The target is a bacterial protein annotated as containing a Cache type 2 domain, and the chain modelled here may be only one domain of it. Cache domains are widespread as extracellular sensing modules in bacteria.

Target sequence: MFKKIFLSMLLLLFAAGSASAQGYGIGTPLEAKKMVELAEAYIKANGEERALQEFKKPNGKFQWRDLYVFAYDLKGVMMAHPNAKLIGRNLYNEPDSKGKLFRKDIVDLANSRGSGWVDYVYDNPMTRQEEAKITYFQKVGDLIIACGAYLP

The binder is a minibinder of 93 residues, a small single chain with helices and a short pair of strands.

Starting design: MVTLKELAELKGMSEEELKEKYSEEQIKISQIFAQVKKELVEEYGYDGKGDVVFFQIDGHAFAQPMPDDKELAAKWFKKFDKLHDKYKKGELQ

Backbone model:
């Protein structure tokens, strides 16, 4: 029984001394959506408070390369983000540098449709450059969880 | 708990080769991954399939197939965090 189970799966160990050296800047939209789906499963498993702690954790389970999960409450208050200065702020009406109210779009669509995609420009914390970003979001309980891919 | 011997068999390596290639911490976390999969198979009939996801755990990167089914993925996270918390407290084996 154990051999059959484990023969169908090979655990890949990466001997990565630093993830930033090996995978810098290579998140895809499909990976971003998968991160949101796994974040939903994590909330179901561990509750919102532990999940928010994990989302905020530098180099935690929900941060890989330039992908990171972030979360709003249902009114647009930032609940988890790699930039700790944003946490606790209501960003509903704050536009991107091109005037797009992308957070309003996320909050409104999450509340009306449950999930979706939004595109905007945003600072990439790994390159420290403003880049095009496409973000998948999903309403989960009292949170809107999201993850975006920076577009080359 | 999945043993070092069992992990070595899963990876097609000797125990000595594993210890040469990976740190003790990487090996222990890999044993936790294998144990969680074993429990999901045994308790829920998980088939071991799913998209490969990369996790950063304790400063190391791991490639891990994750269940596509949302309920199995939740059970996976619950079991993983329980064992990993025990490991970090020095209470696992």
């Amino acid at each position: 029984m154990f051999k059959k189970i484990f023969l169908s799966m090979l655990l890949l160990l990466f001997a990565a001394g630093s993830a930033s050296a090996q995978g810098y800047g290579i998140g895809t939209p499909l990976e971003a959506k998968k991160m949101v789906e796994l974040a939903e499963a994590y909330i179901k498993a561990n509750g919102e408070e532990r999940a928010l702690q994990e989302f905020k954790k530098p180099n935690g389970k929900f941060q890989w390369r330039d992908l990171y999960v972030f979360a709003y409450d249902l009114k647009g208050v930032m609940m988890a983000h790699p930039n700790a200065k944003l946490i606790g702020r209501n960003l509903y009406n704050e536009p991107d540098s091109k005037g797009k109210l992308f957070r309003k779009d996320i909050v409104d669509l999450a509340n009306s449709r449950g999930s979706g995609w939004v595109d905007y420009v945003y600072d990439n914390p790994m390159t420290r450059q403003e880049e095009a970003k496409i973000t998948y979001f999903q309403k989960v309980g009292d949170l809107i969880i999201a993850c975006g891919a920076y577009l080359p | 708990m999945v043993t070092l011997k069992e992990l070595a068999e899963l990876k097609g390596m000797s125990e000595e080769e594993l210890k040469e290639k990976y740190s003790e911490e990487q090996i222990k976390i890999s044993q936790i991954f294998a144990q969680v999969k074993k429990e999901l198979v045994e308790e829920y009939g998980y088939d071991g399939k799913g998209d490969v996801v990369f996790f950063q755990i304790d400063g190391h990167a791991f490639a891990q197939p994750m269940p596509d089914d949302k309920e199995l993925a939740a059970k996976w996270f619950k079991k993983f965090d329980k064992l990993h918390d025990k490991y970090k407290k020095g209470e696992l084996q």

The site on the target has three parts. The first is a greasy stretch near the start of the chain, running from I5 through F14 to A16. The second is a helix from K34 to R50, which offers L38, A41 and Y42 as a nonpolar strip, with charged K34, E40, K44 and R50 around it. The third is a loop from N59 to W64, where K61, F62 and W64 are prominent.

The starting binder meets these parts with different elements. Its helix 1 and helix 3 lie along the greasy stretch. Its two strands, around F54, Q56 and A61, cover the target's loop and W64. Its helix 4 runs beside the target's helix, with F77 on the nonpolar strip and acids such as D81 and D85 facing R50. D51 and D68 both pair with the target's K34.

Every structure and every verdict on binding below comes from computation; nothing here has been measured.

The first candidate carries S30→A, on the binder's helix 3. Predicted affinity is essentially unchanged, and the starting design remains the current lead. S30 rests against the target's L13; A30 does the same and also reaches F14. Elsewhere, the binder's K37 loses its hydrogen bond to the backbone of the target's I5 and leans on L10 instead. The likely reading is that a small side chain is enough here, and that the hydroxyl adds little.

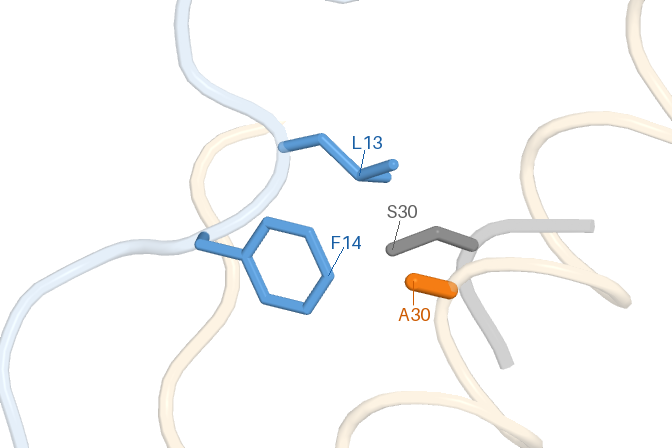
S30→A on the binder, with the old side chain in gray, the new one in orange, and the target's L13 and F14 in blue. Only one of the repeated predictions is pictured each time, with dashes for its possible hydrogen bonds; the text counts only contacts that most of the models share.

The next candidate carries F77→R, in the middle of the binder's helix 4. It is expected to be a much weaker binder, so the current lead stays. F77 sits among the target's L38, A41, Y42 and F62, a mostly nonpolar pocket. With R77 the prediction no longer settles on a trustworthy placement, so its new contacts cannot be read. A plausible cause is the cost of putting a positive charge where an aromatic ring was buried.

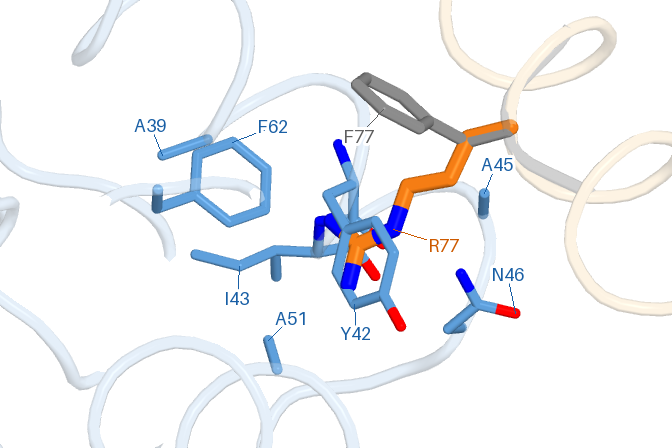
F77→R, with the variant laid onto the earlier design's pose, near the target's Y42, A45, N46 and F62.

Two substitutions come together in the following candidate: Q56→N on the binder's strand 1 and F80→Y on helix 4. Predicted affinity rises, and both changes are carried into the current lead. N56 keeps what Q56 had: contact with the target's N59 and W64, and a side-chain hydrogen bond to the backbone of Q63. Y80 only grazes K61, which F80 had touched more firmly. The binder's K37 also loses its hold on I5 and M9. The listed contacts therefore do not account for the gain, and nothing here separates the two changes.

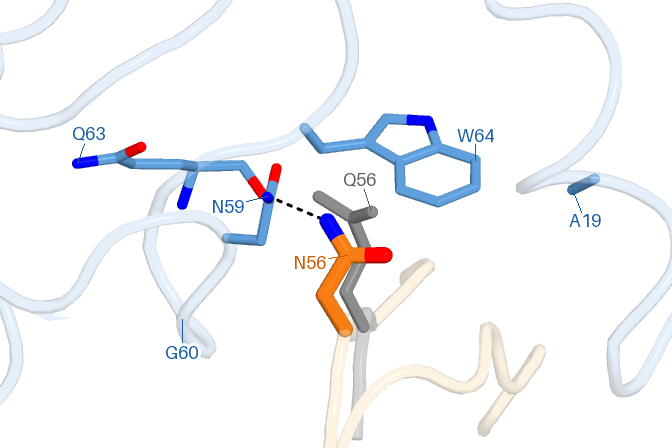
Q56→N on the binder's strand 1, beside the target's N59, G60, Q63 and W64.

F54→T changes the neighbouring part of strand 1. The candidate is expected to be a weaker binder and is set aside. F54 lies between the target's F14 and W64; T54 keeps only W64. The binder also sits somewhat differently, and its K11 now reaches F14. The simplest inference is that threonine is too small, and lacks the aromatic face, to replace phenylalanine between two aromatic residues.

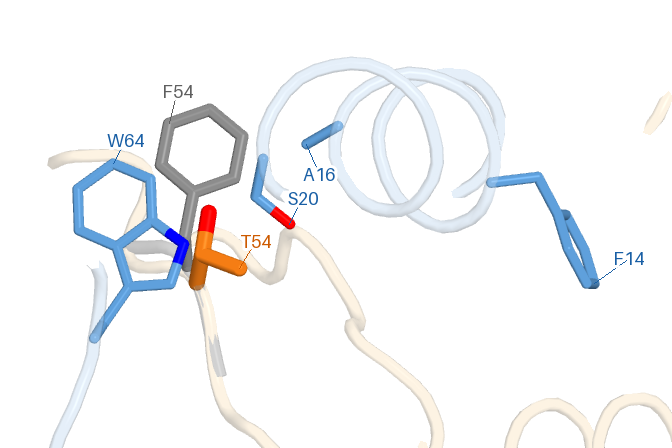
F54→T on the binder, near the target's F14, A16, S20 and W64.

Another pair follows: A61→M on the binder's strand 2 and A73→V on helix 4. Predicted affinity falls sharply, and the current lead is kept. Both new side chains do gain contact, M61 with the target's A15 as well as W64, and V73 with A41. The losses appear elsewhere: the salt bridge from D51 to K34, the contact of V53 with K34, and that of N56 with W64. Added bulk may be pushing the neighbouring strand off its partners, but the two changes are never tested apart, so neither can be blamed alone.

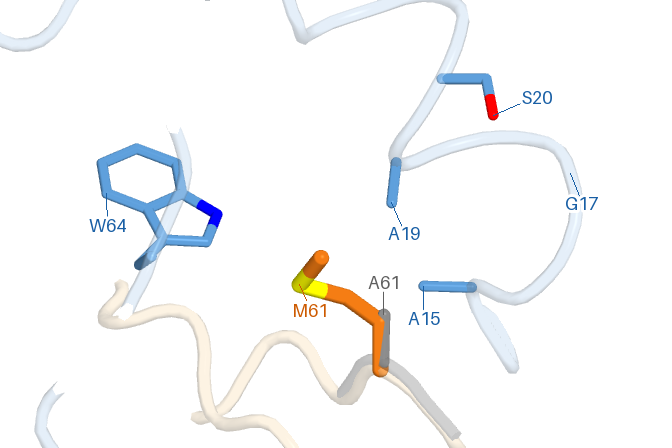
A61→M on the binder's strand 2, near the target's A15, G17 and W64.

K37→E reverses a charge on the binder's helix 3. The candidate is expected to be a stronger binder, and E37 joins the current lead. In the lead before this change, K37 has no lasting contact with the target. E37 lies against I5 and M9, the binder settles into a slightly different position, and its K38 now reaches F2. Because the whole placement moves, the gain cannot be pinned to those contacts alone, though a negative charge appears to suit this spot better than a positive one.

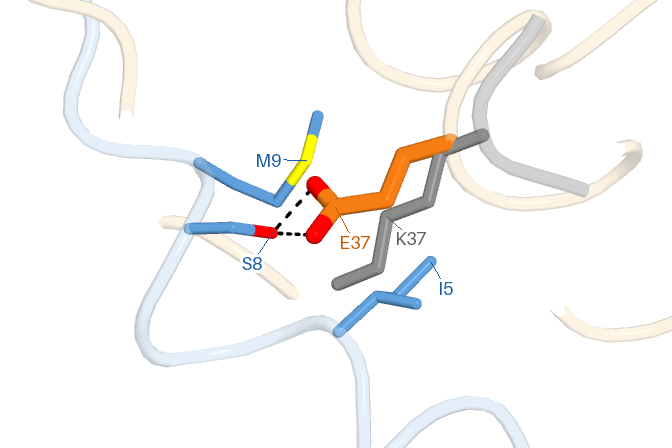
K37→E on the binder's helix 3, near the target's I5, S8 and M9.

On helix 4, A74→L enlarges a residue one turn before the end of the stretch that faces the target's helix. Predicted affinity drops steeply, and the current lead does not change. A74 fits against the target's A41 and K44. With L74 there is no placement reliable enough to describe. Size is the probable problem: alanine is small enough for two helices to run close together, and leucine may not fit in that gap.

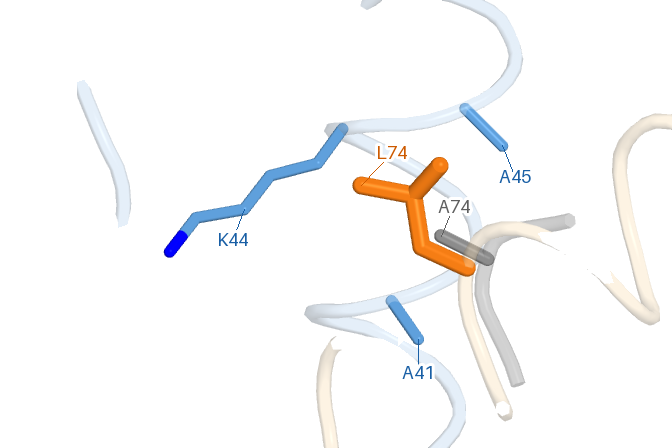
A74→L on the binder's helix 4, beside the target's A41, K44 and A45.

L10→A on helix 1 and F62→W on strand 2 are made together. Predicted affinity holds level, so neither change is adopted. L10 leans on the target's F6, while A10 only brushes L7. At position 62 both the old and the new ring merely graze L11. The binder's Y80, meanwhile, makes firmer contact with K61. The pair is tolerated as a pair; a small loss from one change could be hidden by a small gain from the other.

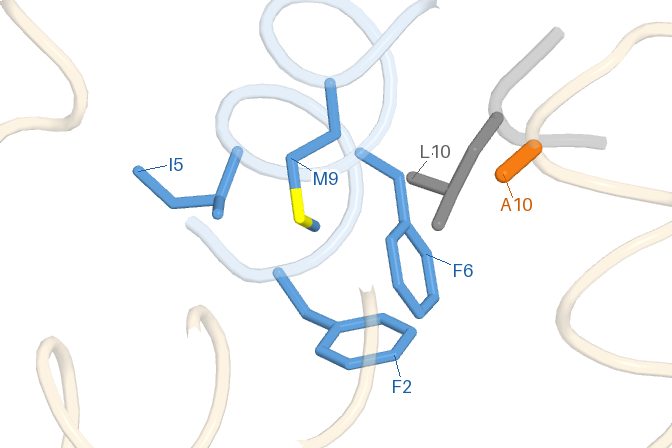
L10→A on the binder's helix 1, near the target's F2, I5, F6 and M9.

A34→V adds a little bulk on helix 3. It leaves predicted affinity about where it was, and the current lead continues without it. A34 just touches the target's M9, and V34 just touches L10. Since neither side chain makes more than marginal contact, a small effect is what one would expect.

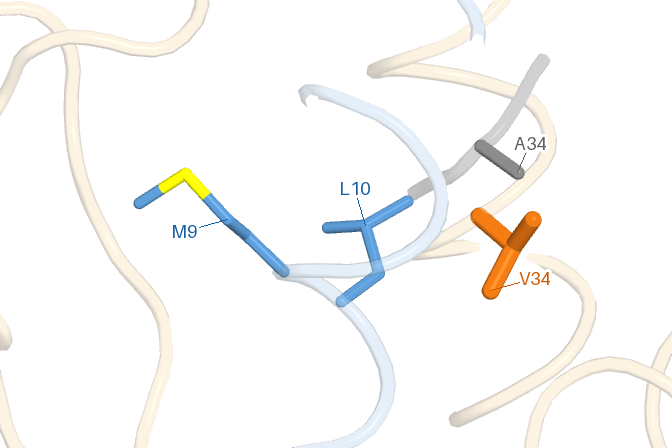
A34→V on the binder's helix 3, with the target's M9 and L10.

K78→R, on helix 4, swaps one positive side chain for another. Even so, the candidate is expected to be a far weaker binder, and K78 is retained. K78 only skims the target's A45 and N46. R78 is predicted to bond with the backbone of W117, lie against its ring and form a salt bridge with D119, all outside the original site. The binder moves to reach them, and D51 and V53 lose their contacts with K34, and V53 its contact with L38. Rich new contacts for one residue seem to come at the expense of the original interface.

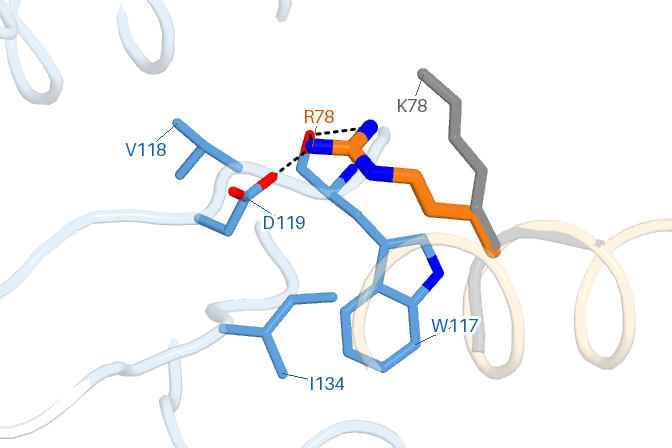
K78→R, with the old binder laid onto the new pose, near the target's W117, V118, D119 and I134.

Y22→L alters a loop residue of the binder that faces the greasy stretch. Predicted affinity rises, and L22 is carried forward in the current lead. Y22 rests against the target's L12 in the lead before this change, having lost the hydrogen bond to the L13 backbone that it makes in the starting design. L22 rests against L13. A plain nonpolar side chain probably suits this run of leucines better than one with a polar hydroxyl.

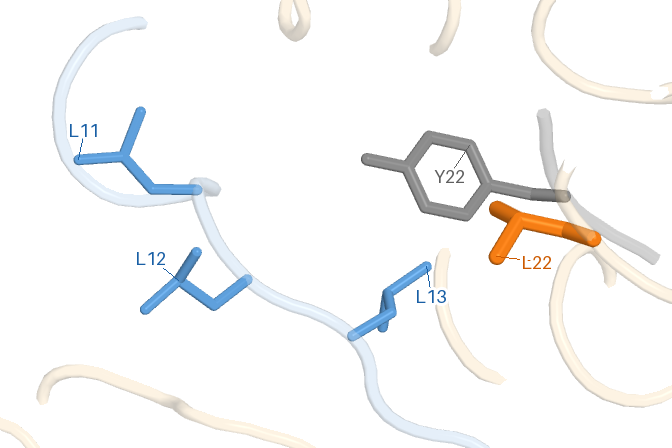
Y22→L on the binder, facing the target's L11, L12 and L13.

G59→V in a loop and F77→R on helix 4 make up the next candidate. It is expected to be a much weaker binder, and the current lead stands. G59 has no lasting contact with the target, while F77 still fills the pocket formed by L38, A41, Y42 and F62. No dependable placement emerges for the double variant. Since F77→R alone already does severe damage in an earlier background, it could explain this result by itself, which leaves the effect of G59→V unknown.

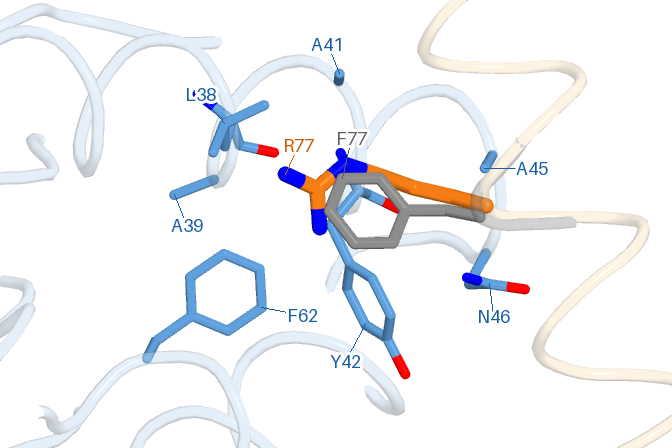
F77→R from the paired variant, laid onto the earlier design's pose, near the target's L38, A41, Y42 and F62.

N56→L returns to strand 1. Predicted affinity collapses, and N56 stays in the current lead. N56 touches the target's N59 and W64, and its side chain bonds to the backbone of Q63. Leucine is close to asparagine in size but cannot form that hydrogen bond, and the prediction gives no placement worth interpreting. Loss of the polar group is the likeliest explanation.

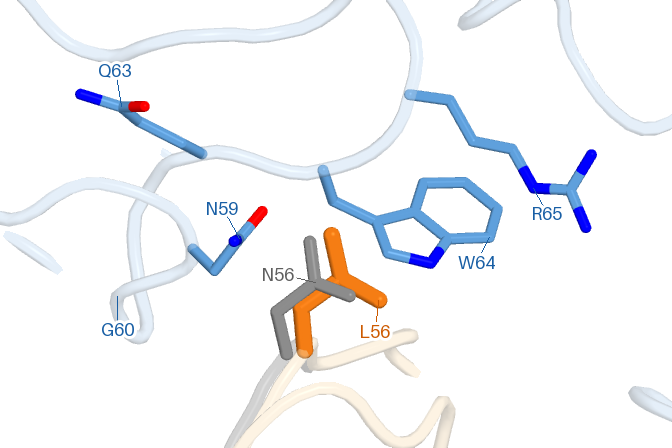
N56→L on the binder's strand 1, near the target's N59, G60, Q63 and W64.

E37→I replaces the acid on helix 3 with a branched nonpolar side chain. The candidate is expected to be a weaker binder, so E37 is kept. E37 by now makes only light contact with the target's F6, M9 and L10, whereas I37 sits more firmly against M9. More contact thus accompanies a poorer prediction. The contacts do not explain this, though the negative charge may matter here in a way they do not show.

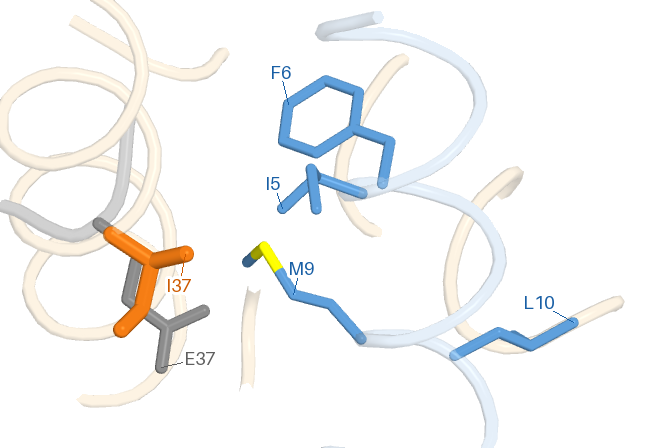
E37→I on the binder's helix 3, near the target's I5, F6, M9 and L10.

Y46→F removes a hydroxyl from a binder loop. Predicted affinity does not noticeably move, and Y46 remains. Neither Y46 nor F46 has a lasting contact with the target, so a neutral result is unsurprising.

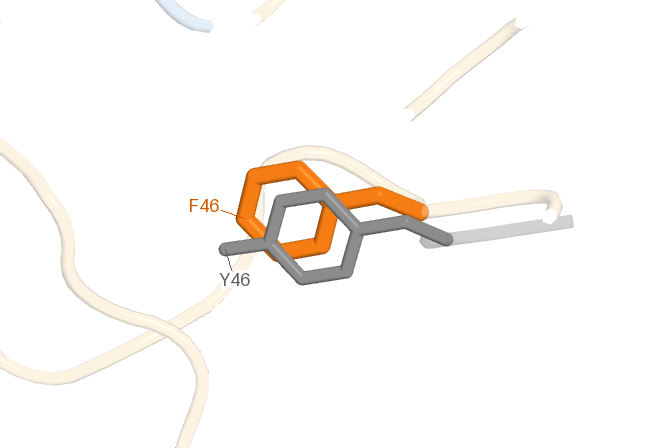
Y46→F on the binder, in a loop with no target residue close enough to be drawn.

E37→L tests another nonpolar side chain at position 37. The candidate is expected to be a weaker binder, and E37 is again retained. L37, like I37, presses on the target's M9 where E37 only grazes its surroundings. The outcome again runs against the contact gained, and is consistent with a preference for an acid at this position.

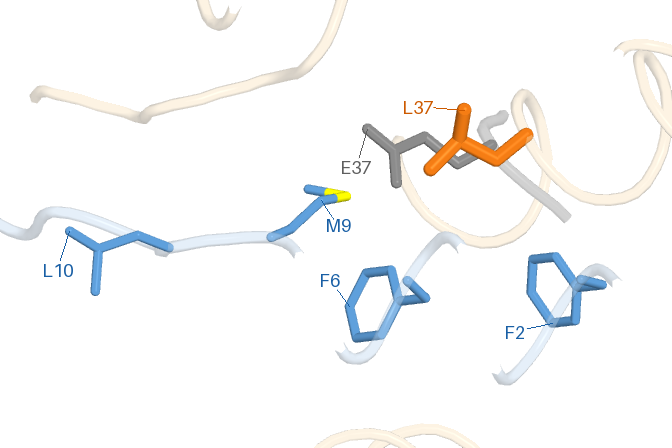
E37→L on the binder's helix 3, near the target's F2, F6, M9 and L10.

F77→E puts a negative charge into the helix 4 pocket. Predicted affinity falls heavily, and F77 is kept. The ring's contacts with the target's L38, A41, Y42 and F62 have no readable replacement, because the modelled placement is again unreliable. With both arginine and glutamate doing so badly, the trouble is more likely charge in a nonpolar pocket than the sign of that charge.

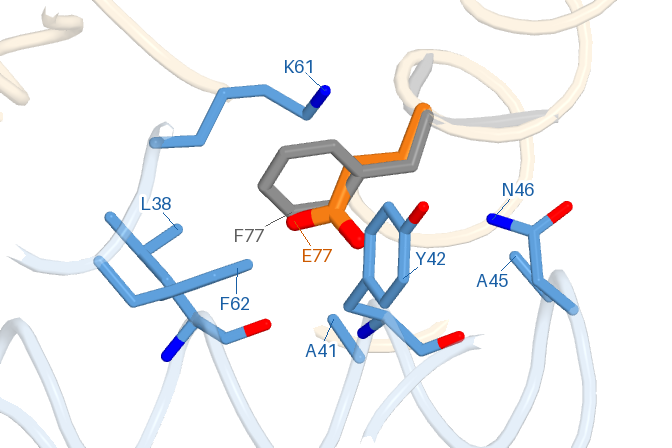
F77→E, with the variant laid onto the earlier design's pose, near the target's L38, A41, Y42 and F62.

The overall best design is the starting binder with Y22→L, K37→E, Q56→N and F80→Y. It is expected to be a far stronger binder than the start.

Final design: MVTLKELAELKGMSEEELKEKLSEEQIKISQIFAQVEKELVEEYGYDGKGDVVFFNIDGHAFAQPMPDDKELAAKWFKKYDKLHDKYKKGELQ

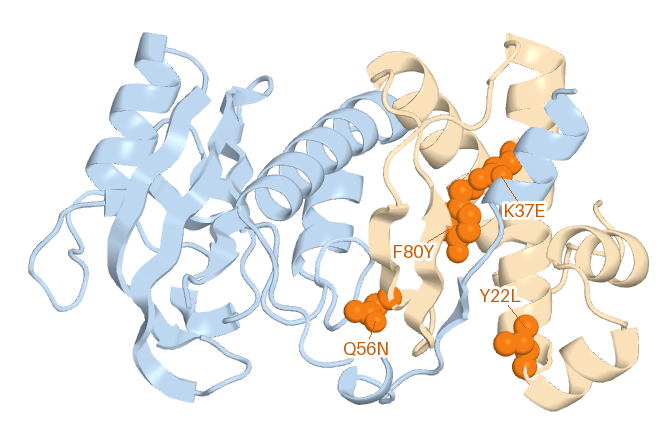
The whole final complex, with the target in pale blue, the binder in pale orange, and the side chains that differ from the start as orange spheres.

For this target, the predictions favor a binder that fills the pocket on the K34 to R50 helix with a nonpolar aromatic side chain. F77 does that against L38, A41, Y42 and F62, and either charge in its place is predicted to be ruinous. Close by, position 74 calls for a small residue: alanine lies against A41, and leucine is heavily penalized. Position 78 favors lysine over arginine, which finds partners elsewhere on the target and draws the binder away.

On the strands, position 54 favors phenylalanine over threonine beside W64. Position 56 needs a polar side chain that can bond to the backbone of Q63. Asparagine serves in the final design and glutamine in the start, while leucine fails badly. Whether asparagine is truly better than glutamine is open, because it arrived together with F80→Y. Adding bulk at 61 and 73 together is strongly disfavored, with the share of each unknown.

Against the greasy stretch, position 22 favors leucine over tyrosine. Position 37 favors glutamate over lysine, isoleucine and leucine, even though the last two touch M9 more firmly, so contact alone is a poor guide there. Positions 30, 34 and 46 tolerate the small changes tried, and L10→A with F62→W is neutral as a pair.

Around the rim, the target's K34, R50 and K61 are met by binder acids at 51, 68, 81 and 85. None of these acids was substituted, so their importance is inferred from the modelled salt bridges. Keeping them is the cautious choice, as is avoiding changes that cost D51 its hold on K34: both candidates in which that contact disappears are predicted to be much weaker.